Student: The target is a bacterial response regulator with this sequence: MDGFIHVRLDKSTLMIEPKLPDMPPSVLLVEDEPALREMITMLLEDLGAAVTALATADEGIAMLRLQPWSLVITDVRTPGVSTGLNLAWIARKELPDTDVIVSSGYHPEMSEALPQGIHFLQKPWPLERFIECVKPYLMQDVDQRPAA

The starting design is a 94-residue minibinder: DDDDDDDDDEDDESDSEEVRRYRRVLRKLRRVIKILRAQGADPKVVETAENLILLAEQLFEAAEKKNMSDRFYRRADRVFDQLRDLYVKFAAAL

Folding the sequences together gives this model.
């Protein structure tokens, strides 16, 4: 983390000082399996995030509108009326500065149904793939995000 | 439950007791999930359980290499208990 967002500041050109917010990046997580939800929360907190972890997309949609979010991570199917795809679509339309990751299983047509700019993470995903996927969006300096 | 088993095949004695116990639960869970899939269990349930097992294995491997914090180990114990509960639940569904 420290090597990615820091430009060499000890050279003569020190005009690139990111405006570091004092608050950790906020992540909205929707995962209905309690053990997996706790494990993902542990990972995100270890990466420096403040996590709001919910069991359902319905709860996620309600929470999405209450504050800004650095990242949304959602399962596709959860109990209730709404799906993670509904949540992702709403986030893309209403919160353009919020990145969304949809975790999906064996659904080949899922990528065609996702709103543009949504990243998907196919289950089962290993730890390294998860970290690679989320880490760019947990940086507080948006200039460090990958270029599209 | 089945406390005398030989499903473990590698360096049992070089591994800590926690490592051996953890791997044993994951192997049992993997076997039960395979049976449940063959019996037509909800694919969502099976898929989620497989991801949980994969992450648990990898988190454990990372912890062995880096001597993770006491906080991490306490959380890992809680996850371990949840994995054991999941195994009991799945085994009862057979």
């Amino acid at each position: 983390m420290d090597g990615f967002i820091h430009v060499r500041l000890d050279k003569s050109t020190l005009m690139i000082e990111p405006k570091l917010p004092d608050m950790p990046p906020s992540v909205l997580l929707v995962e209905d399996e309690p053990a997996l939800r706790e494990m993902i929360t542990m990972l995100l907190e270890d990466l420096g995030a403040a996590v709001t972890a919910l069991a359902t997309a319905d709860e996620g949609i309600a929470m999405l509108r209450l504050q800004p979010w650095s990242l949304v991570i959602t399962d596709v199917r959860t109990p209730g009326v709404s799906t993670g795809l509904n949540l992702a679509w709403i986030a893309r339309k209403e919160l353009p500065d919020t990145d969304v990751i949809v975790s999906s299983g064996y659904h080949p047509e899922m990528s065609e149904a996702l709103p543009q700019g949504i990243h998907f993470l196919q289950k089962p995903w290993p730890l390294e793939r998860f970290i690679e996927c989320v880490k760019p969006y947990l940086m507080q300096d948006v200039d460090q995000r990958p270029a599209a | 439950d089945d406390d005398d088993d030989d499903d473990d095949d590698e360096d049992d004695e070089s591994d800590s007791e926690e490592v051996r116990r953890y791997r044993r639960v994951l192997r049992k869970l993997r076997r039960v999930i395979k049976i449940l899939r063959a019996q037509g269990a909800d694919p969502k349930v099976v898929e989620t359980a497989e991801n949980l097992i994969l992450l648990a294995e990898q988190l454990f491997e990372a912890a062995e290499k880096k001597n993770m914090s006491d906080r991490f180990y306490r959380r890992a114990d809680r996850v371990f208990d949840q994995l054991r509960d999941l195994y009991v639940k799945f085994a009862a569904a057979l």

What does the site look like?

Tutor: The target offers a nonpolar patch around Leu36, Met39, Met42 and Leu43, beside a loop carrying Pro124, Trp125 and Pro126. Its Asp32, Glu38, Glu45 and Asp75 add negative charge. The binder covers this surface mainly with its second and third helices. Both the structures and the effects on binding come from computation rather than experiment.

Student: What do p.Arg75Glu and p.Arg78Gly do together in the binder's third helix?

Tutor: The modelled interface deteriorates sharply, so the starting design remains the parent. There, binder Arg75 rests against target Met42 and forms a salt bridge with Glu45, while binder Arg78 pairs with target Glu38. The variant cannot be placed reliably. Reversing one charge and deleting another probably suits this acidic edge poorly, and glycine may also weaken the helix.

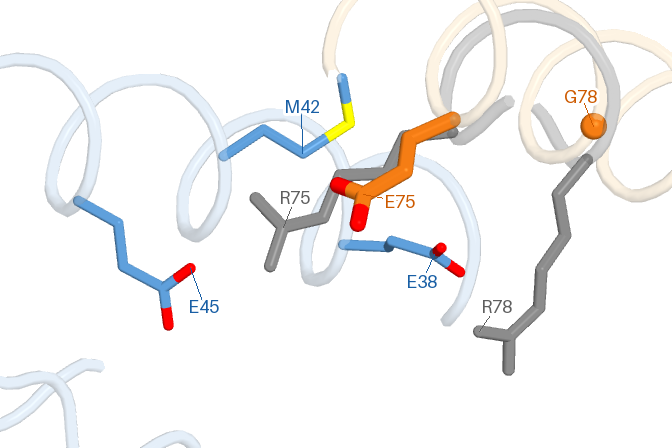
Mutations p.Arg75Glu and p.Arg78Gly are laid onto the parent's pose near target Glu38, Met42 and Glu45, with old side chains gray, new ones orange and target residues blue. Each close-up shows one of several predicted models, with close polar atoms joined by dashes; only those that persist from model to model count as bonds in the text.

Student: And p.Glu47Gln, in the second helix?

Tutor: Predicted binding is essentially unchanged, and the parent stays. Binder Glu47 lies against target Gly105, whereas glutamine only grazes Gly105 and Tyr106. The negative charge seems to matter little here.

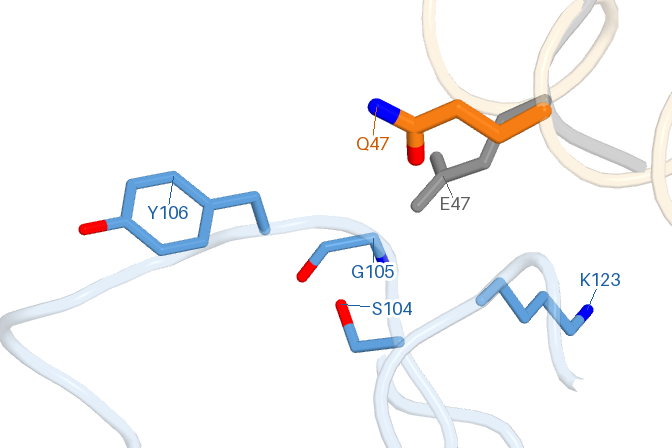
Mutation p.Glu47Gln is shown with target Ser104, Gly105, Tyr106 and Lys123.

Student: What about p.Asn51Gln, a turn further along?

Tutor: The modelled interface improves, and this variant becomes the parent. Binder Asn51 contacts target Pro124 and Trp125, hydrogen bonding to the tryptophan's backbone and side chain. Glutamine keeps all this and also reaches target Leu36 and Lys123, although binder Leu59 loses target Leu127. The extra methylene probably fills space while preserving the amide's bonding.

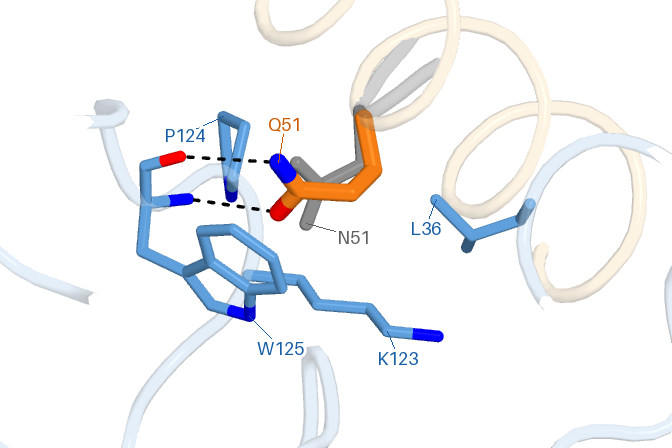
Mutation p.Asn51Gln appears among target Leu36, Lys123, Pro124 and Trp125.

Student: How does p.Leu54Ala fare with p.Phe72Arg?

Tutor: The pair is predicted to impair binding severely and is dropped. Binder Leu54 covers target Pro124 and Pro126, but alanine makes no lasting contact. Binder Phe72 leans on target Met42, while arginine merely brushes Asp46. Lost nonpolar packing may outweigh a new hydrogen bond from binder Gln82 to target Glu38, though neither mutation can be blamed alone.

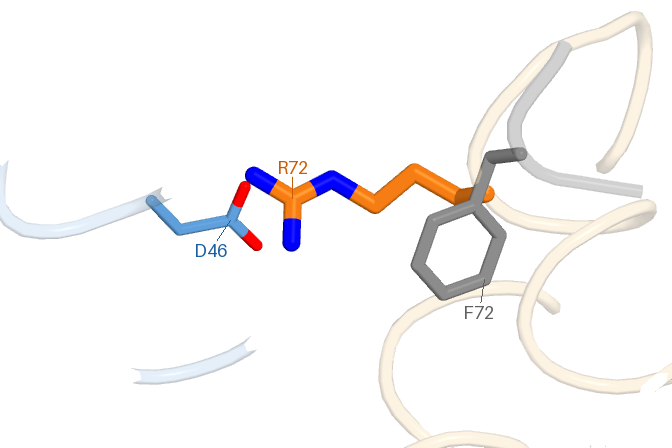
Mutation p.Phe72Arg is shown near target Asp46, with the parent laid onto the new pose.

Student: What happens with p.Arg71Lys, in the third helix?

Tutor: Expected affinity stays about level, so it is not kept. Lysine turns the arginine's glancing contact with target Glu45 into a salt bridge, but binder Leu55 loses target Leu127. The gain and loss may cancel.

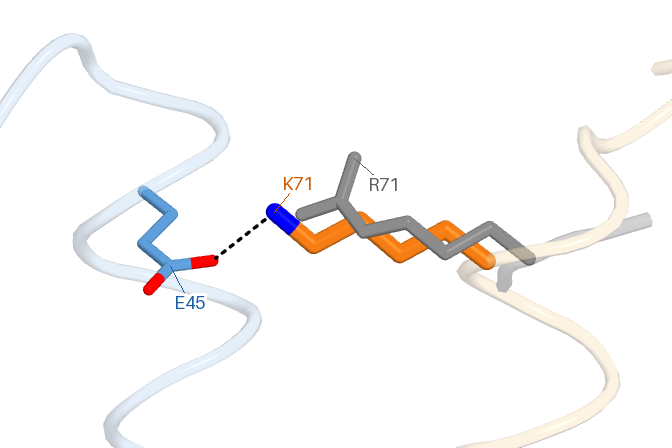
Mutation p.Arg71Lys sits beside target Glu45, with the parent overlaid on the new pose.

Student: And p.Gln51Trp with p.Arg75Tyr?

Tutor: They are expected to reduce affinity greatly, and the parent stands. Tryptophan lacks the amide with which binder Gln51 bonds to target Trp125, and tyrosine cannot reproduce the salt bridge to target Glu45. Either could matter, but the variant's placement is too uncertain to describe new contacts.

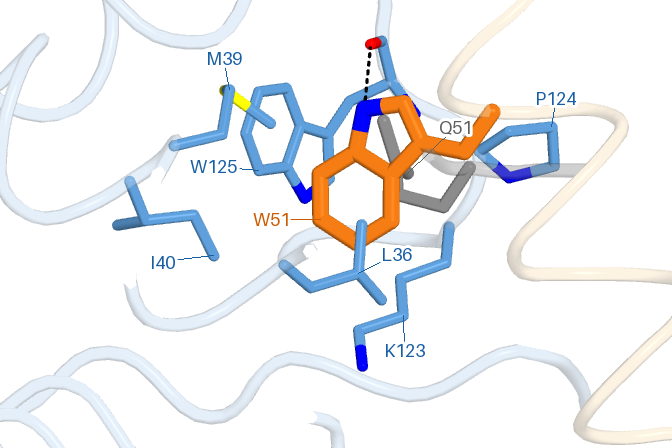
Mutation p.Gln51Trp is drawn with target Leu36, Met39, Pro124 and Trp125.

Student: What comes of p.Gln51Pro plus p.Leu59Ile?

Tutor: The modelled interface deteriorates badly, with no dependable pose, and both are discarded. Proline removes the hydrogen bonding to target Trp125 and could distort the second helix. Binder Leu59 only skims target Met42 and Leu43 in the parent, but isoleucine's share cannot be separated out.

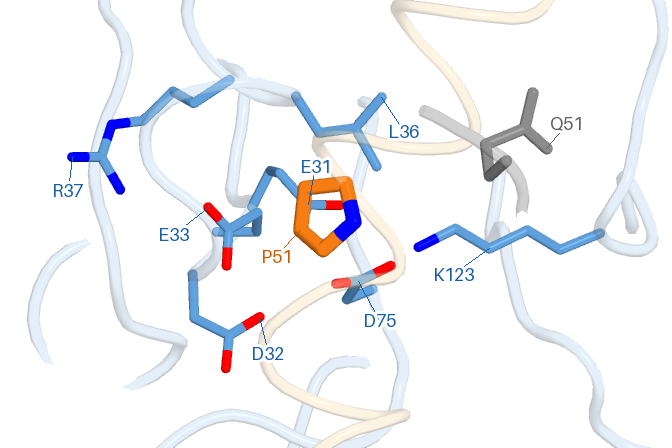
Mutation p.Gln51Pro is laid onto the parent's pose, with target Asp32, Glu33, Leu36 and Lys123.

Student: How about p.Leu54Val with p.Leu59Phe?

Tutor: Predicted binding holds about steady, and neither is carried forward. Binder Val54 keeps target Pro126 but gives up Pro124, while binder Phe59 settles against target Met39, Met42 and Leu43. These nonpolar swaps may each be harmless, or they may offset one another.

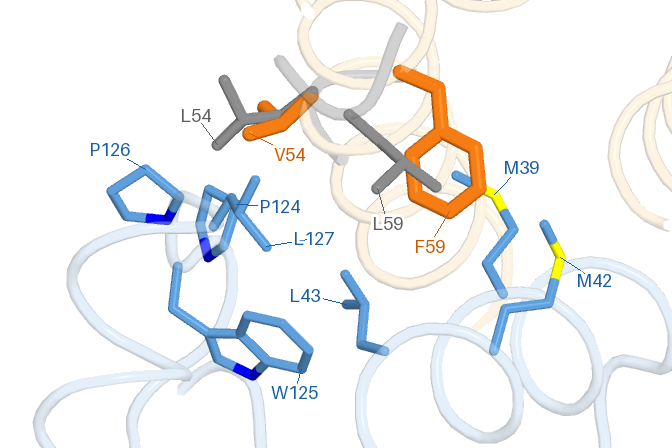
Mutations p.Leu54Val and p.Leu59Phe appear with target Met39, Met42, Leu43, Pro124 and Pro126.

Student: What does p.Phe72Met do?

Tutor: The modelled interface is about as good as before, and the parent stays. Methionine has no stable contact to replace the ring's contact with target Met42, which suggests that this particular packing contributes little.

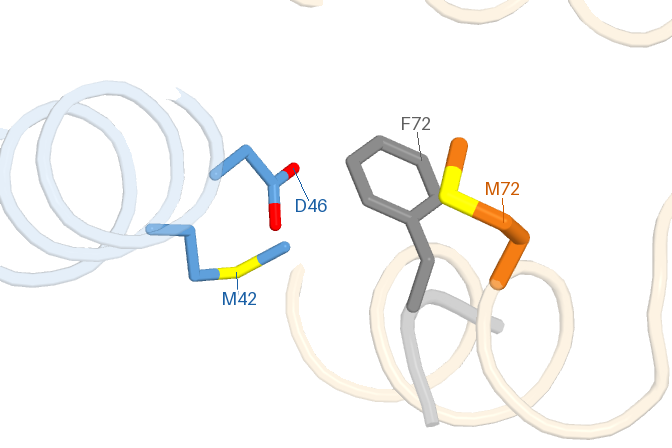
Mutation p.Phe72Met is shown with target Met42 and Asp46.

Student: And p.Lys44Met together with p.Arg78Tyr?

Tutor: This variant is predicted to impair binding and is set aside. Binder Lys44, early in the second helix, forms salt bridges with target Asp32 and Asp75 and bonds to the backbone of Arg77. Methionine retains only packing against Arg77. Binder Tyr78 touches target Glu38 without the former charge pairing, and binder Asp42 loses its bridge to target Arg77. Weaker electrostatic attraction is a plausible cause, though which loss matters is unresolved.

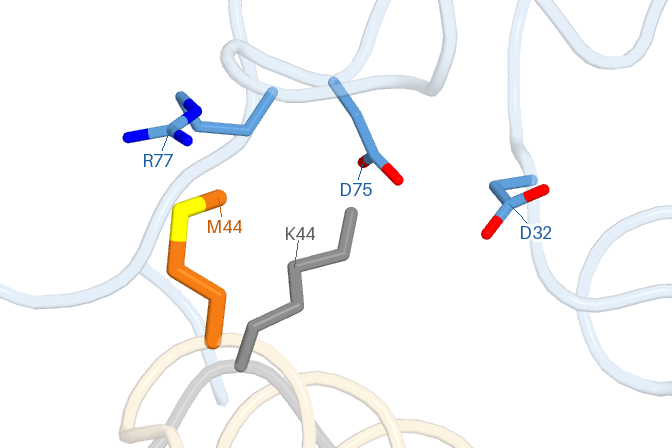
Mutation p.Lys44Met is drawn with target Asp32, Asp75 and Arg77.

Student: What is the effect of p.Leu59His?

Tutor: It is expected to reduce affinity steeply, so leucine stays. Histidine lies against target Met39 and Leu43, where the parent's leucine only grazes Met42 and Leu43. Elsewhere, binder Arg75 gains a bridge to target Asp46, and binder Phe72 loses target Met42. Since the variant containing Phe59 is tolerated, the likely trouble is the ring's polarity in a greasy patch.

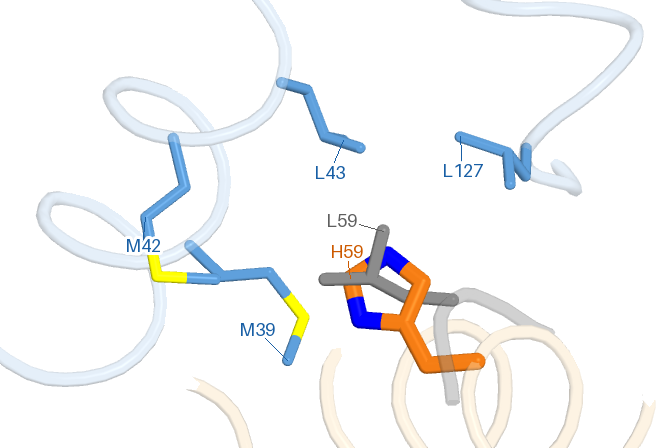
Mutation p.Leu59His appears with target Met39, Met42, Leu43 and Leu127.

Student: How do p.Leu52Lys and p.Val79Ala work out?

Tutor: The modelled interface deteriorates greatly, and the parent is retained. Binder Leu52 contacts target Glu33, Ala35, Leu36 and Met39. Lysine gains a salt bridge with Glu33 but abandons Ala35 and Met39. In the third helix, Ala79 keeps target Met39 and loses Glu38. The new bridge and an added contact between binder Glu50 and target Pro124 apparently cannot repay the thinner central packing.

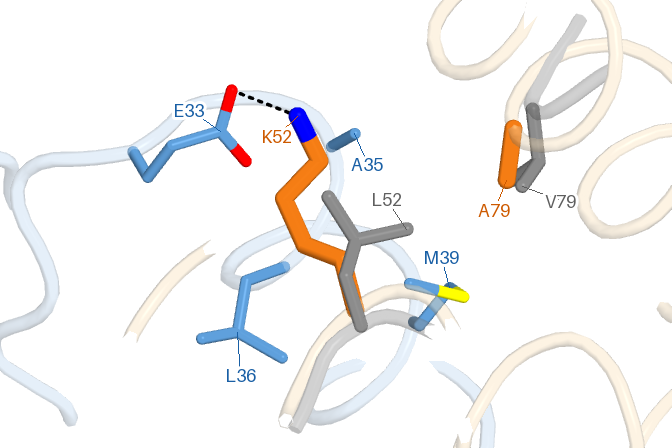
Mutations p.Leu52Lys and p.Val79Ala are shown with target Glu33, Ala35, Leu36 and Met39, the parent laid onto the new pose.

Student: What about p.Leu55Phe, midway along the second helix?

Tutor: It is predicted to impair binding and is not adopted. Leucine already meets target Met39, Leu43, Trp125 and Leu127, and phenylalanine adds Leu36 and Ile40. The contacts alone do not explain the result, although the ring may crowd a space that leucine fits.

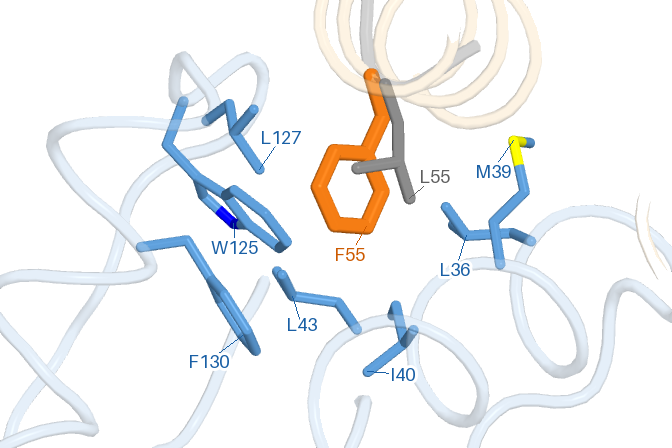
Mutation p.Leu55Phe sits among target Leu36, Met39, Ile40, Leu43, Trp125 and Leu127, with the parent overlaid on the new pose.

Student: And p.Glu61Arg with p.Gln82Leu?

Tutor: Together they are expected to enhance affinity greatly, making this the new parent. In the third helix, Gln82 touches target Ala35, whereas leucine covers both Pro34 and Ala35, a plausible nonpolar match. Binder Phe60 also gains contact with target Met42. Binder position 61 has no persistent target contact with either side chain, but reversing its charge could favor an acidic partner or alter the binder itself. The credit belongs to the pair.

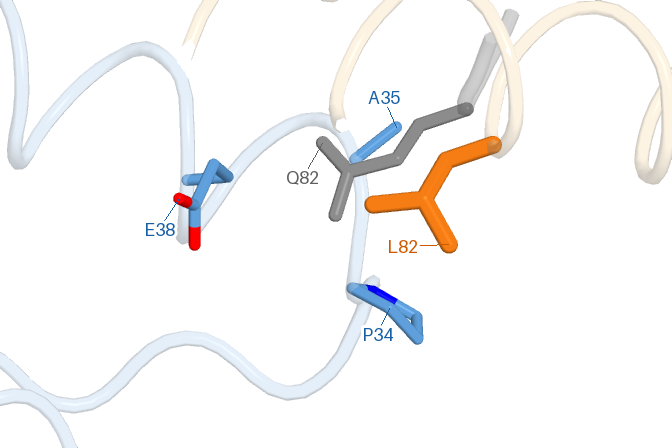
Mutation p.Gln82Leu is shown beside target Pro34, Ala35 and Glu38.

Student: What follows from p.Arg37Lys and p.Lys44Arg?

Tutor: Predicted binding hardly moves, so the parent stays. Binder position 37, in the first helix, has no steady partner either way. Binder Arg44 remains against the like-charged target Arg77 but loses the backbone hydrogen bond and the bridges to Asp32 and Asp75. Those bridges therefore look dispensable, at least while the position stays positive.

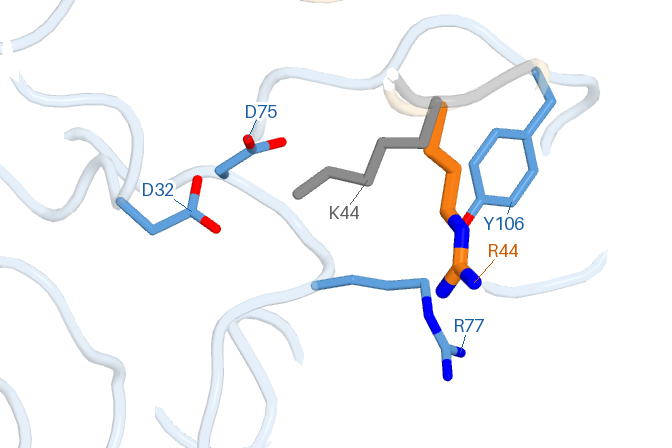
Mutation p.Lys44Arg appears with target Asp32, Asp75, Arg77 and Tyr106.

Student: How does p.Leu54Tyr do alongside p.Arg75Lys?

Tutor: The modelled interface deteriorates markedly, and both are dropped. Binder Tyr54 spreads from target Pro126 onto Pro124 and Trp125. Binder Lys75 keeps target Met42 and Glu45 but lacks the bridge to Glu38 that arginine makes in this parent. Binder Leu55 and Leu59 gain target Leu43, while binder Phe60 loses target Met42, suggesting a less favorable seating of the helix.

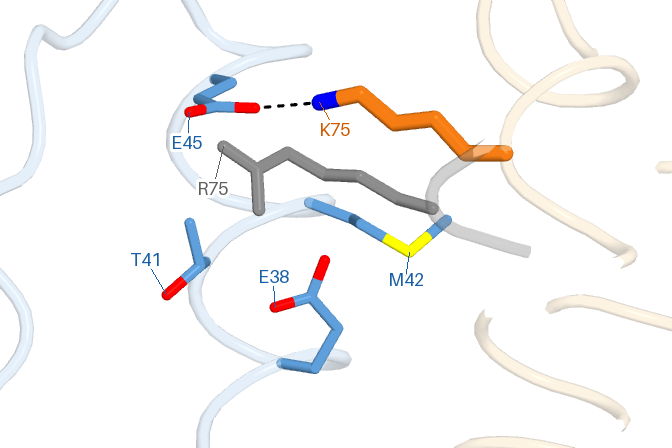
Mutation p.Arg75Lys is drawn with target Glu38, Thr41, Met42 and Glu45.

Student: And p.Leu54Tyr with p.Gln58Ala?

Tutor: That combination is also predicted to impair binding severely and is rejected. Binder Tyr54 contacts target Trp125 and Pro126. Binder Ala58 still touches target Leu127 but loses the hydrogen bond to its backbone, along with the Pro126 contact. The same shift toward target Leu43 and away from Met42 recurs. Tyrosine is thus a shared suspect, though it is never tested alone.

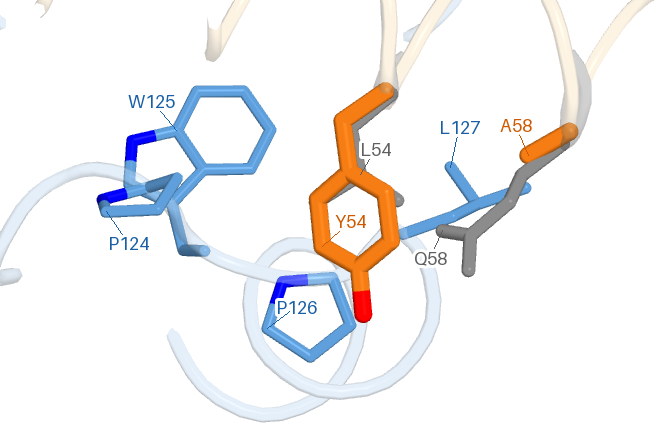
Mutations p.Leu54Tyr and p.Gln58Ala are shown with target Pro124, Trp125, Pro126 and Leu127.

Student: What does p.Ala56Phe do in the second helix?

Tutor: It is expected to reduce affinity, so alanine stays. Either side chain contacts target Met39, but with the ring present, binder Phe60 loses target Met42 and binder Arg71 loses a bridge to target Glu45. The added bulk may displace its neighbors.

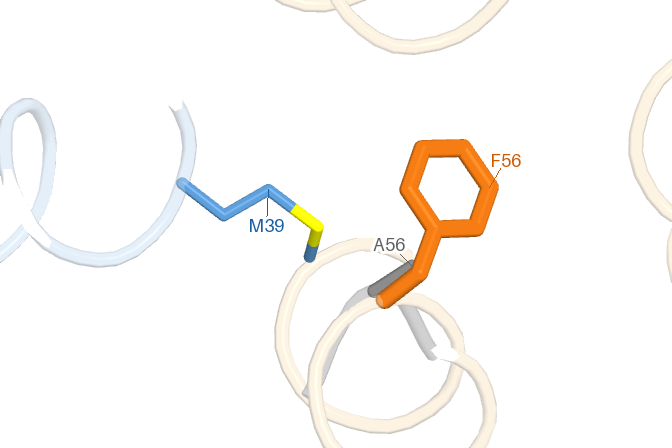
Mutation p.Ala56Phe sits beside target Met39.

Student: Which design comes out best overall?

Tutor: The one carrying p.Asn51Gln, p.Glu61Arg and p.Gln82Leu. Its interface is modelled with confidence, and its predicted binding is far better than the starting design's. Its sequence is: DDDDDDDDDEDDESDSEEVRRYRRVLRKLRRVIKILRAQGADPKVVETAEQLILLAEQLFRAAEKKNMSDRFYRRADRVFDLLRDLYVKFAAAL

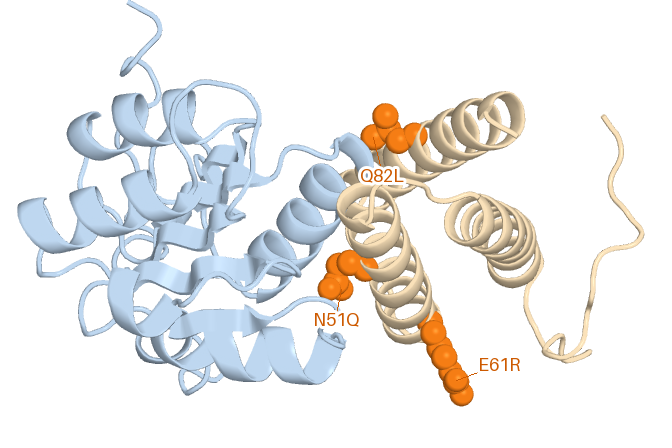
The whole final complex shows the target in pale blue and the binder in pale orange, with Gln51, Arg61 and Leu82 of the binder as orange spheres.

Student: So what does this target want from a binder?

Tutor: The predictions favor a nonpolar center of moderate bulk, with binder Leu52, Leu55, Ala56 and Val79 around target Met39, and binder Leu54 against target Pro126. Beside it, they favor amides that reach the target's backbone: Gln51 to Trp125, the only gain traced to a single mutation, and probably Gln58 to Leu127.

On the third helix, they favor Arg75 and Arg78 facing target Glu38 and Glu45, although that evidence comes from paired mutations. Binder Leu82 over target Pro34 and Ala35 is favored in combination with binder Arg61. Binder positions 44, 47, 71 and 72 tolerate conservative replacements.

The predictions argue against phenylalanine at binder positions 55 and 56 and histidine at 59. Less certainly, they disfavor tryptophan or proline at 51, lysine at 52, and alanine or tyrosine at 54. Across this site, a side chain's fit and polarity appear to matter more than how much of the target it touches.